Side-chain swaps in an antibody Fv against a four helix bundle protein

The target is a four helix bundle protein from Bacteroidota: MQDFRNIKVWNESHQFTLKVYEITSEFPKSEMFNLTSQLRRACVSIPNNIAEGCGRNSDKDFLRFLHIALGSTNETLYLLILSNDLKLITEETFKELEDKVEKIKAMLLAFIKTINNRLA

The starting Fv, with VH and VL each numbered sequentially: VH: QVQLVQSGAEVKKPGASVKVSCKASGYTKNSYAMNWMRQAPGQGLEWMGWINLVLREITYADKFQGRVTFTLDTSISTAYMELSRLRSDDTAVYYCARHPTIYRESVNKIIWGQGTLVTVSS VL: DVVMTQSPLSLPVTLGQPASISCRSSQSLLLKTGINFLHWYLQKPGQSPQLLIYEASNRASGVPDRFSGSGSGTDFTLKISRVEAEDVGVYYCMQYLDKPYTFGQGTKLEIK

The predicted pose of the binder on its target:
């Protein structure tokens, strides 16, 4: 089984998750606790599902977890859009985070394609 | 009120290095990106890069890649810019500027340091 | 790199008269959110730059209402409705959409 720490998209999504925790530590807890919790959960789910997929016995199971990670990537993007619309982050910060999420999404799609080709 | 206080003017010879400090005063917690700019005598402004605390990233403009280093000492709220292998065309006033990263309303409060003149002469 | 072009580079103005400074970018600075990634700065003689206008059209804290910014995409304008002696200095536009962030050449405003 491949060590998930050697997978580029796992490392990228892990570093992204660290950034989200730093950012959301500044959010007002009394008003945005639900948003902070949901955004953190969504972004953690990305590297977590990649890591879990690496522990599976088949590429078919691996793909299932990669698709869950892709869904969590889209959920993360939505919650970032919401955070920006609520003015909890600056437009510059949102642009930086959006670019990173789009990169993770592109990397996940490419990885899924590679695994699909192995199954064909 | 927030102020950025930079270290004093320096005179250096070609080939040396300079380290400019930028200390924040007036608050205990900062969620910001510290930007570094320079302005050669009689010239416009040039962005050198930034150290972004909330993104935990450093970006150098390509022109300075390999010669510039940004660091931060959070215990004393001081950012540093070090430029190595100085040339005479590095003579400029160097500025730090604090860009907020959280709460869109704080964008109206971008703060600049007073500037640090670095003169590179033989 | 995104090139920022200011016009005019020198702007002599009579006290009390309006002034206008143009800034053009080599690519659109407009985000999908409707925000333009452009700031205007004033550098008064002997001082560091100070923020006048952020996100193309919003006055920074403490900036008089005689200053206004407009434009979108690639074309931006800073206007001063009535120039005062304290407005003397060099005006810069800055884009922060793409790295390296870049400034216009500057517009030197002087009282004639």
């Amino acid at each position: 089984m491949q060590d998930f720490r050697n997978i580029k998209v796992w490392n990228e999504s892990h570093q992204f998750t660290l950034k989200v925790y730093e950012i959301t530590s500044e959010f007002p807890k009394s008003e945005m606790f639900n948003l902070t919790s949901q955004l953190r959960r969504a972004c953690v789910s990305i590297p977590n599902n990649i890591a879990e997929g690496c522990g599976r016995n088949s590429d078919k199971d691996f793909l299932r977890f990669l698709h869950i990670a892709l869904g969590s990537t889209n959920e993360t993007l939505y919650l970032l859009i919401l955070s920006n619309d609520l003015k909890l982050i600056t437009e510059e910060t949102f642009k930086e985070l959006e670019d990173k999420v789009e990169k993770i999404k592109a990397m996940l799609l490419a990885f899924i394609k590679t695994i699909n080709n192995r199954l064909a | 009120q927030v102020q950025l206080v930079q270290s004093g003017a320096e005179v250096k010879k070609p080939g040396a290095s300079v380290k400019v400090s930028c200390k924040a005063s007036g608050y205990t917690k900062n969620s910001y990106a510290m930007n570094w700019m320079r302005q050669a005598p009689g010239q416009g402004l040039e962005w050198m890069g930034w150290i972004n605390l909330v993104l935990r990233e450093i970006t150098y403009a390509d022109k300075f890649q390999g010669r510039v280093t940004f660091t931060l000492d959070t215990s004393i709220s001081t950012a540093y810019m070090e430029l190595s292998r100085l040339r005479s065309d590095d003579t400029a006033v160097y500025y730090c500027a604090r860009h907020p990263t959280i709460y869109r309303e704080s964008v109206n409060k971008i703060i600049w340091g007073q500037g640090t003149l670095v003169t590179v002469s033989s | 790199d995104v090139v920022m072009t200011q016009s005019p580079l020198s702007l002599p103005v009579t006290l009390g008269q309006p002034a206008s400074i143009s800034c053009r970018s080599s690519q659109s600075l407009l985000l999908k959110t409707g925000i333009n990634f452009l700031h205007w700065y004033l550098q008064k003689p002997g001082q560091s730059p100070q923020l006048l206008i952020y996100e193309a059209s919003n006055r920074a804290s403490g900036v008089p209402d005689r200053f206004s910014g407009s434009g979108s995409g690639t074309d931006f304008t800073l206007k001063i409705s009535r120039v005062e002696a304290e407005d003397v200095g060099v005006y810069y536009c800055m884009q922060y959409l793409d790295k390296p962030y870049t400034f216009g050449q500057g517009t030197k405003l002087e009282i004639k």

Every structure here, and every gain, loss or tie in binding, is a computational estimate rather than a measurement.

Round 1. Is the variant with VH Y103R and VL I35V predicted to bind less or more avidly than the starting design?

Result: More avidly. In CDR-H3, Y103 rests against target P28 and L88 and hydrogen-bonds to the backbone of target E26. Arginine keeps only the main-chain bond to target L88. In CDR-L1, valine meets target E91 as isoleucine does. Elsewhere, VH W50 gains contact with target E96, and VL T33 with target F94. These gains may offset the lost packing, but neither swap can be credited alone. The pair carries forward as the baseline.

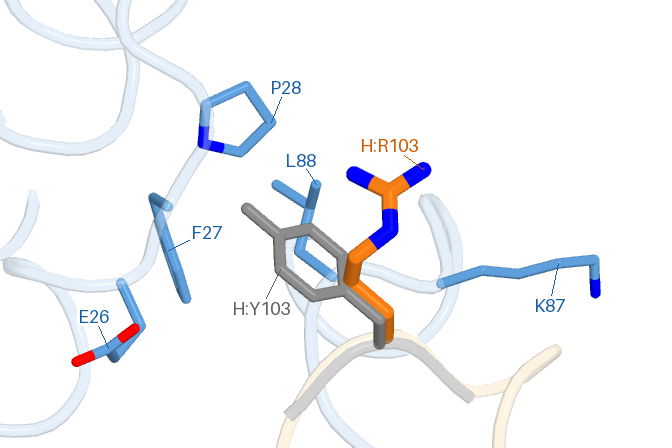
VH Y103R near target E26, P28 and L88, with the old side chain gray, the new one orange and target residues blue. Each close-up shows one of several predicted models, with close polar atoms joined by dashes; the text follows the consensus of the predictions, so the two can differ.

Round 2. If the baseline acquires VH H99G, which way does predicted binding move?

Result: Sharply downward. H99 in CDR-H3 only grazes target E92, and glycine makes no lasting contact. Yet VH R103 and R104 lose their main-chain bonds to target L88 and K87, and R104 stops packing against target E91. Histidine may support the shape of the loop, which flexible glycine would do poorly. The swap is dropped.

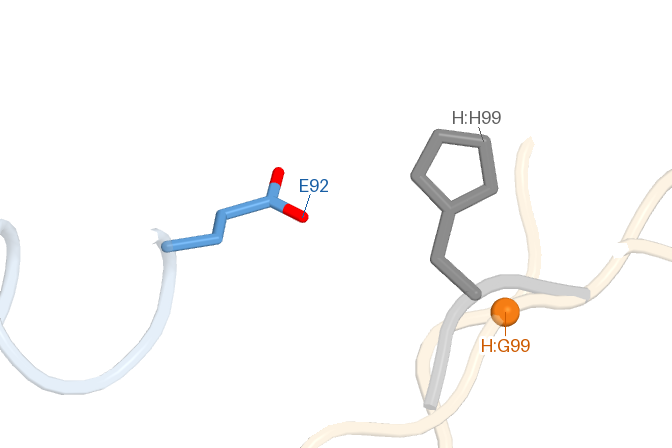
VH H99G beside target E92.

Round 3. Is the variant with VH E57Q, R103P and K109S plus VL L97Y a stronger or weaker predicted binder than the baseline?

Result: Much weaker. It has no reliable placement on the target, so only the old contacts offer clues. VH E57 forms salt bridges with target K19 and K100, which neutral glutamine cannot do. Proline restricts the backbone where VH R103 pairs with target L88. VL L97 lies against target K95, while VH K109 has no stable partner. The blame cannot be divided, and the baseline stays.

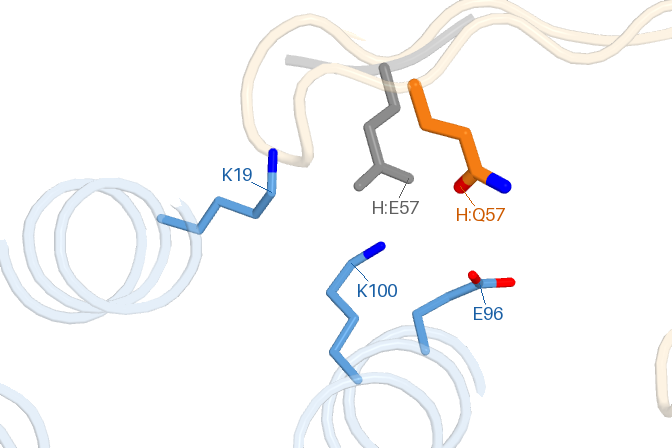
VH E57Q, overlaid on the baseline pose, with target K19, E96 and K100.

Round 4. Following VH V54I and I102Y, how does modelled binding compare with the baseline?

Result: It is comparable. In CDR-H2, isoleucine covers target E22 and I23 as valine does. In CDR-H3, tyrosine keeps the contact with target E26, adds I23, F27 and I89, and hydrogen-bonds to the I23 backbone. However, VH R103 and R104 lose their main-chain bonds to the target. The extra packing and the lost bonds may cancel out, and neither swap is kept.

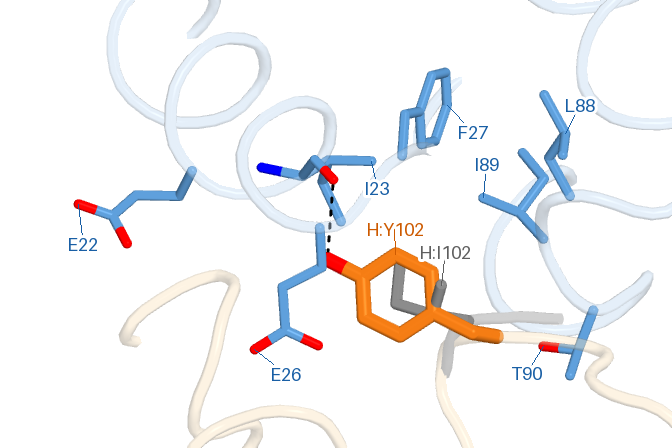
VH I102Y among target I23, E26, F27 and I89.

Round 5. In the model, does VH R103W tighten or loosen the complex?

Result: It loosens it greatly. The baseline bonds to target L88 through the backbone here, while the variant finds no convincing binding position. The starting tyrosine shows that a ring can fit, so the trouble may be tryptophan's broader, rigid shape. Arginine stays.

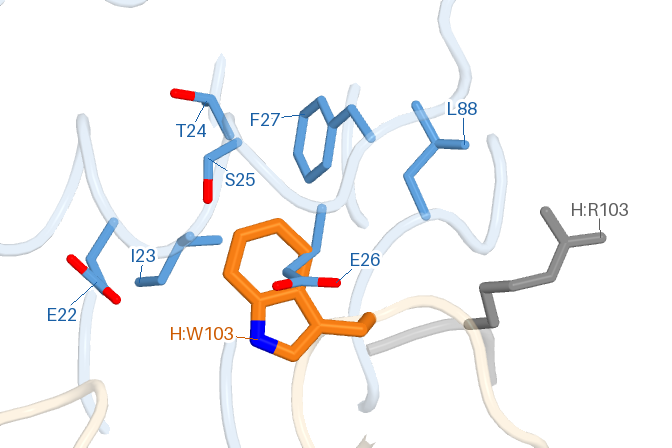
VH R103W, superimposed on the baseline pose, near target E26, F27 and L88.

Round 6. If VH L55Q and R104D are made, does predicted binding suffer?

Result: Yes, severely. In the baseline, L55 of CDR-H2 nestles against target E96 and L97, and its backbone bonds to target K19. R104 of CDR-H3 pairs with the backbone of target K87 and forms a salt bridge with target E91. Glutamine makes a hydrophobic contact polar, and aspartate could repel E91. Either might matter, but the variant's placement is too uncertain to tell. Both are discarded.

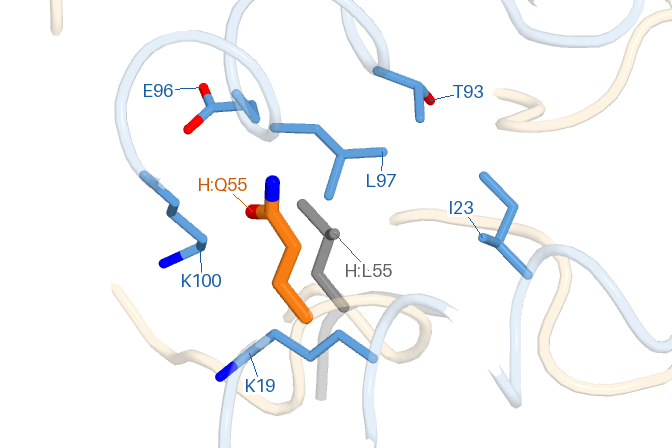
VH L55Q with target K19, I23, E96 and L97.

Round 7. Is the variant with VH V107D and VL Y96W expected to bind less or more avidly than the baseline?

Result: Less avidly. Aspartate in CDR-H3 gives up valine's contact with target T90, while tryptophan in CDR-L3 still lies against target E92. VH R103 gains packing with target K87 and I89, bringing its positive charge near that of K87, and VH R104 loses its main-chain bond and packing there. This rearrangement may account for the decline. The baseline is unchanged.

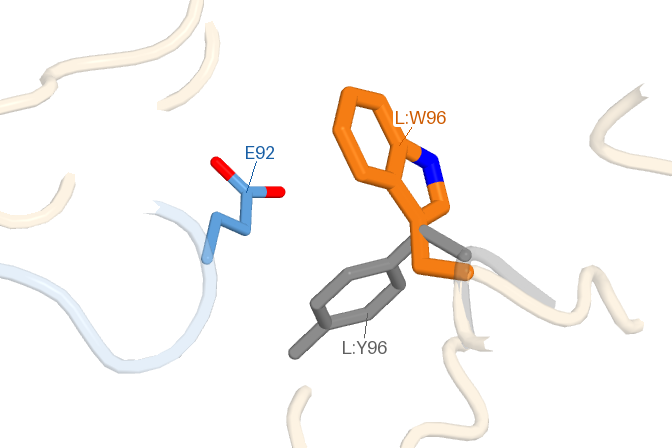
VL Y96W beside target E92.

Round 8. Suppose the baseline takes on VH P100L and I102L: where does computed binding go?

Result: Downward. Both sites are in CDR-H3. Position 100 only brushes target T90 with either residue, and L102 adds target I89 to the existing E26 contact. Further along, the main-chain bonds to target K87 and L88 disappear. Proline may help hold the loop in shape, though its effect is not isolated. Neither swap carries forward.

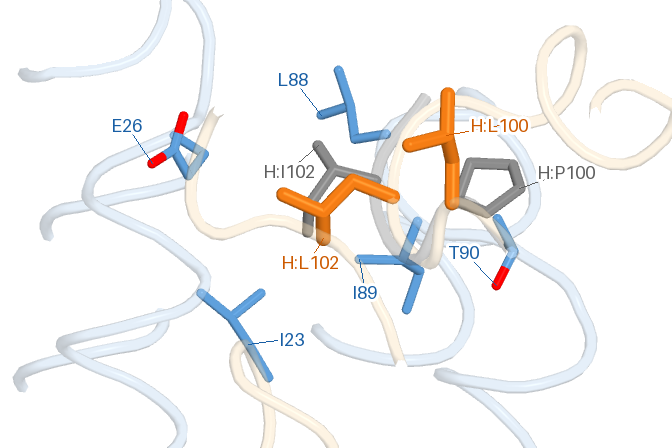
VH P100L and I102L with target E26, L88, I89 and T90.

Round 9. Do VH E57Q, P100E, T101F and R103P make a stronger or weaker predicted binder than the baseline?

Result: Far weaker. No trustworthy complex emerges. The swaps remove the charge facing target K19 and K100 and rewrite the part of CDR-H3 whose backbone bonds to target L88, T90 and T93. Removing one proline and adding another could reshape that loop. E57Q and R103P also appear in round 3, but neither is tested alone. The baseline holds.

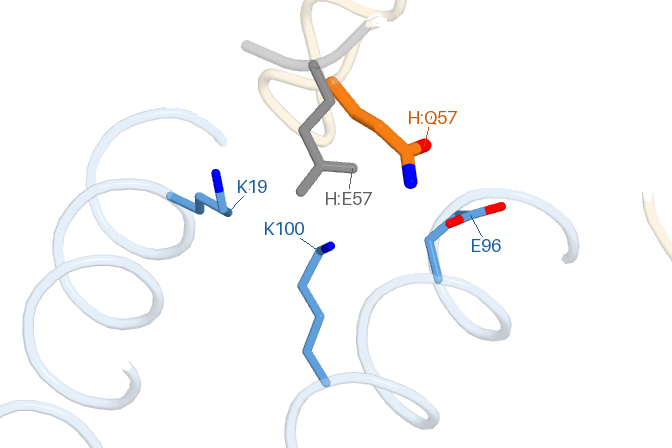
VH E57Q, placed on the baseline pose, near target K19, E96 and K100.

Round 10. After VH R104E and VL Y96V, how does the binder compare with the baseline?

Result: It is predicted to bind worse. VH R104 engages target K87 and E91, whereas glutamate merely skims target E26. The smaller valine in VL loses tyrosine's contact with target E92. VH P100 takes over from V107 against target T90, and VL L97 leaves target K95. Charge reversal near E91 and the missing ring are both plausible causes. The pair is set aside.

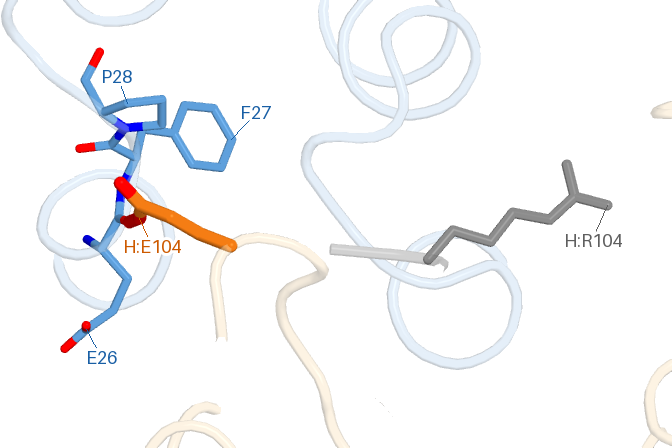
VH R104E, with the baseline binder laid onto the new pose, near target E26, F27 and P28.

Round 11. Does VL Y101L tighten or loosen the modelled complex?

Result: It loosens it a great deal. This CDR-L3 tyrosine lightly touches target E92 and E96, and leucine holds neither. VH L55 also slips off target L97. Such small contact changes do not explain so large a drop, although a purely hydrophobic side chain may suit these acidic neighbours poorly. The swap is not kept.

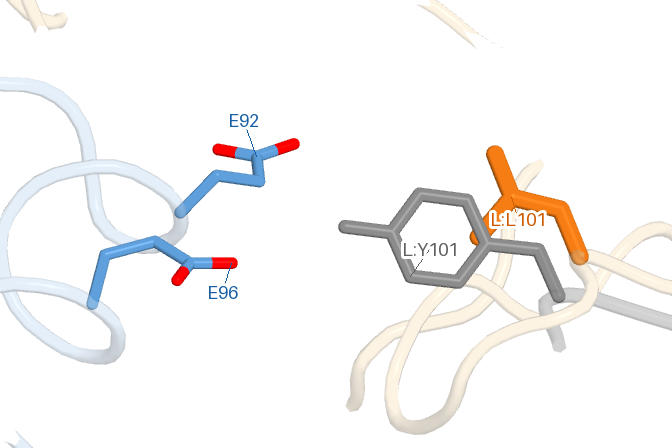
VL Y101L near target E92 and E96.

Round 12. Would computed binding suffer with VH L55V?

Result: Yes, heavily. Leucine reaches target E96 and L97 while its backbone bonds to target K19, but the valine variant cannot be placed with confidence. Valine is also hydrophobic, yet shorter and branched closer to the backbone, so reach and shape probably matter here. Leucine remains.

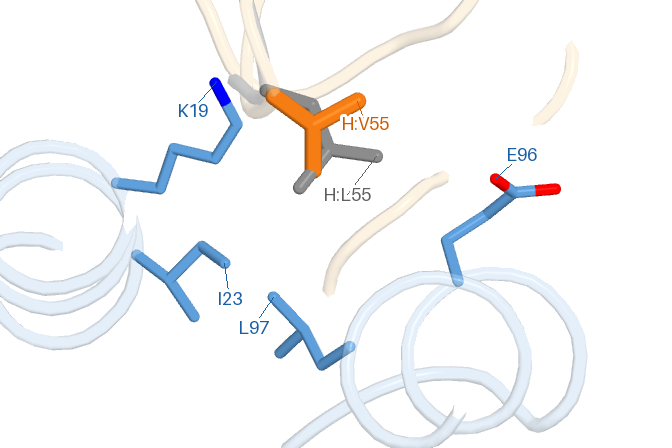
VH L55V among target K19, I23, E96 and L97.

Round 13. With VH W50H and R104Q plus VL L31Y and Y101R, is the Fv predicted to bind less or more avidly than the baseline?

Result: More avidly. VL R101 forms a salt bridge with target E92. In CDR-L1, Y31 keeps leucine's contact with target K95, adds F94 and hydrogen-bonds to E98, and neighbouring VL K32 gains a salt bridge to that same glutamate. VH H50 loses tryptophan's contact with target E96. VH Q104 gives up the salt bridge to target E91 but retains the main-chain bond to K87. Better pairing of VL with this acidic helix may outweigh the losses, though no swap is isolated. All four enter the new baseline.

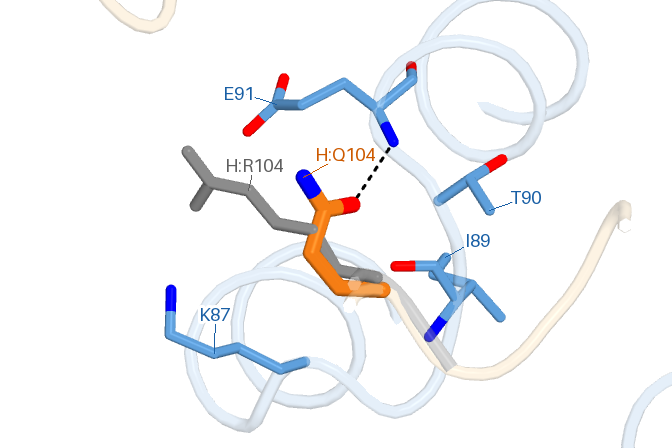
VH R104Q with target K87, I89, T90 and E91.

Round 14. If this baseline acquires VH S31K, E57W and V107D plus VL E55W, which way is binding expected to move?

Result: Steeply downward. VH W57 lies against target E96 and K100 but forfeits the K100 salt bridge. In CDR-H1, K31 meets target E26 as serine does, and VH position 107 has no lasting contact before or after. In CDR-L2, W55 makes fuller contact with target E91. Meanwhile, VH T101 loses a backbone hydrogen bond to target T90. The added packing apparently fails to repay the lost polar bonds, and the whole set is dropped.

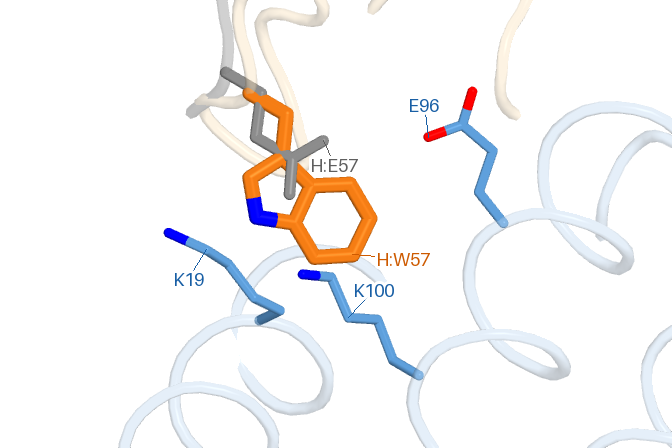
VH E57W near target K19, E96 and K100.

Round 15. Is the VH R103Y variant a stronger or weaker predicted binder than the baseline?

Result: Stronger. Tyrosine keeps the main-chain bond to target L88, settles against P28 and L88, and again hydrogen-bonds to the E26 backbone. VL L97 also gains a backbone bond to target K95. A flat ring tipped with a hydroxyl seems well matched to this site. That suggests the gain in round 1 comes from VL I35V, although the surrounding sequence now differs. The swap is kept.

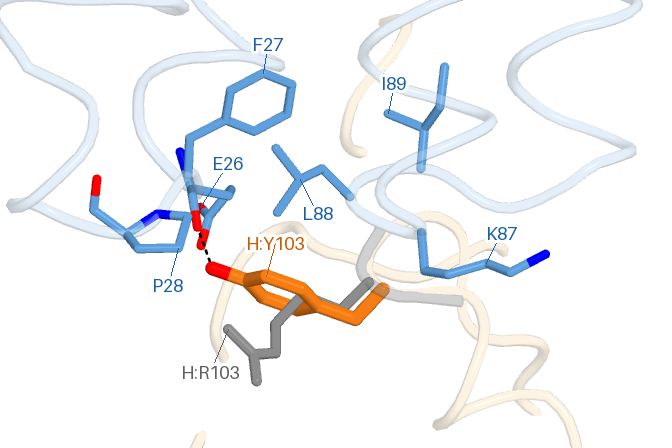
VH R103Y among target E26, P28, K87 and L88.

The round 15 design is the best overall, and its predicted binding is far better than that of the start, with a confidently modelled interface. It differs from the start by VH W50H and R104Q and by VL L31Y, I35V and Y101R.

Its sequence is: VH: QVQLVQSGAEVKKPGASVKVSCKASGYTKNSYAMNWMRQAPGQGLEWMGHINLVLREITYADKFQGRVTFTLDTSISTAYMELSRLRSDDTAVYYCARHPTIYQESVNKIIWGQGTLVTVSS VL: DVVMTQSPLSLPVTLGQPASISCRSSQSLLYKTGVNFLHWYLQKPGQSPQLLIYEASNRASGVPDRFSGSGSGTDFTLKISRVEAEDVGVYYCMQYLDKPRTFGQGTKLEIK

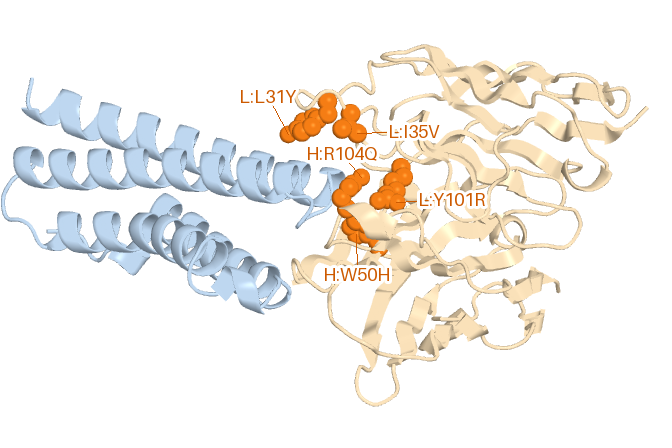
The whole final complex, with the target pale blue, the binder pale orange and side chains that differ from the start as orange spheres.

Against this target, the predictions favor a CDR-H3 whose backbone at VH T101, Y103 and Q104 bonds to the target loop from K87 to T90. Tyrosine is preferred at VH 103, and H99 and P100 may help shape the loop. In CDR-H2, they favor leucine at VH 55 and, on the evidence of combined swaps, an acid at VH 57 facing target K19 and K100.

Along the target helix from E91 to E98, the favored design offers rings and positive charges: VL Y31, F37 and Y96 for packing, and VL K32, K99 and R101 opposite target E98, E96 and E92, respectively. The clearest things to avoid are glycine at VH 99, tryptophan at VH 103, valine at VH 55 and leucine at VL 101. Proline at VH 103 and acids at VH 104 or 107 also accompany weaker predicted binding, though they are tried only alongside other swaps.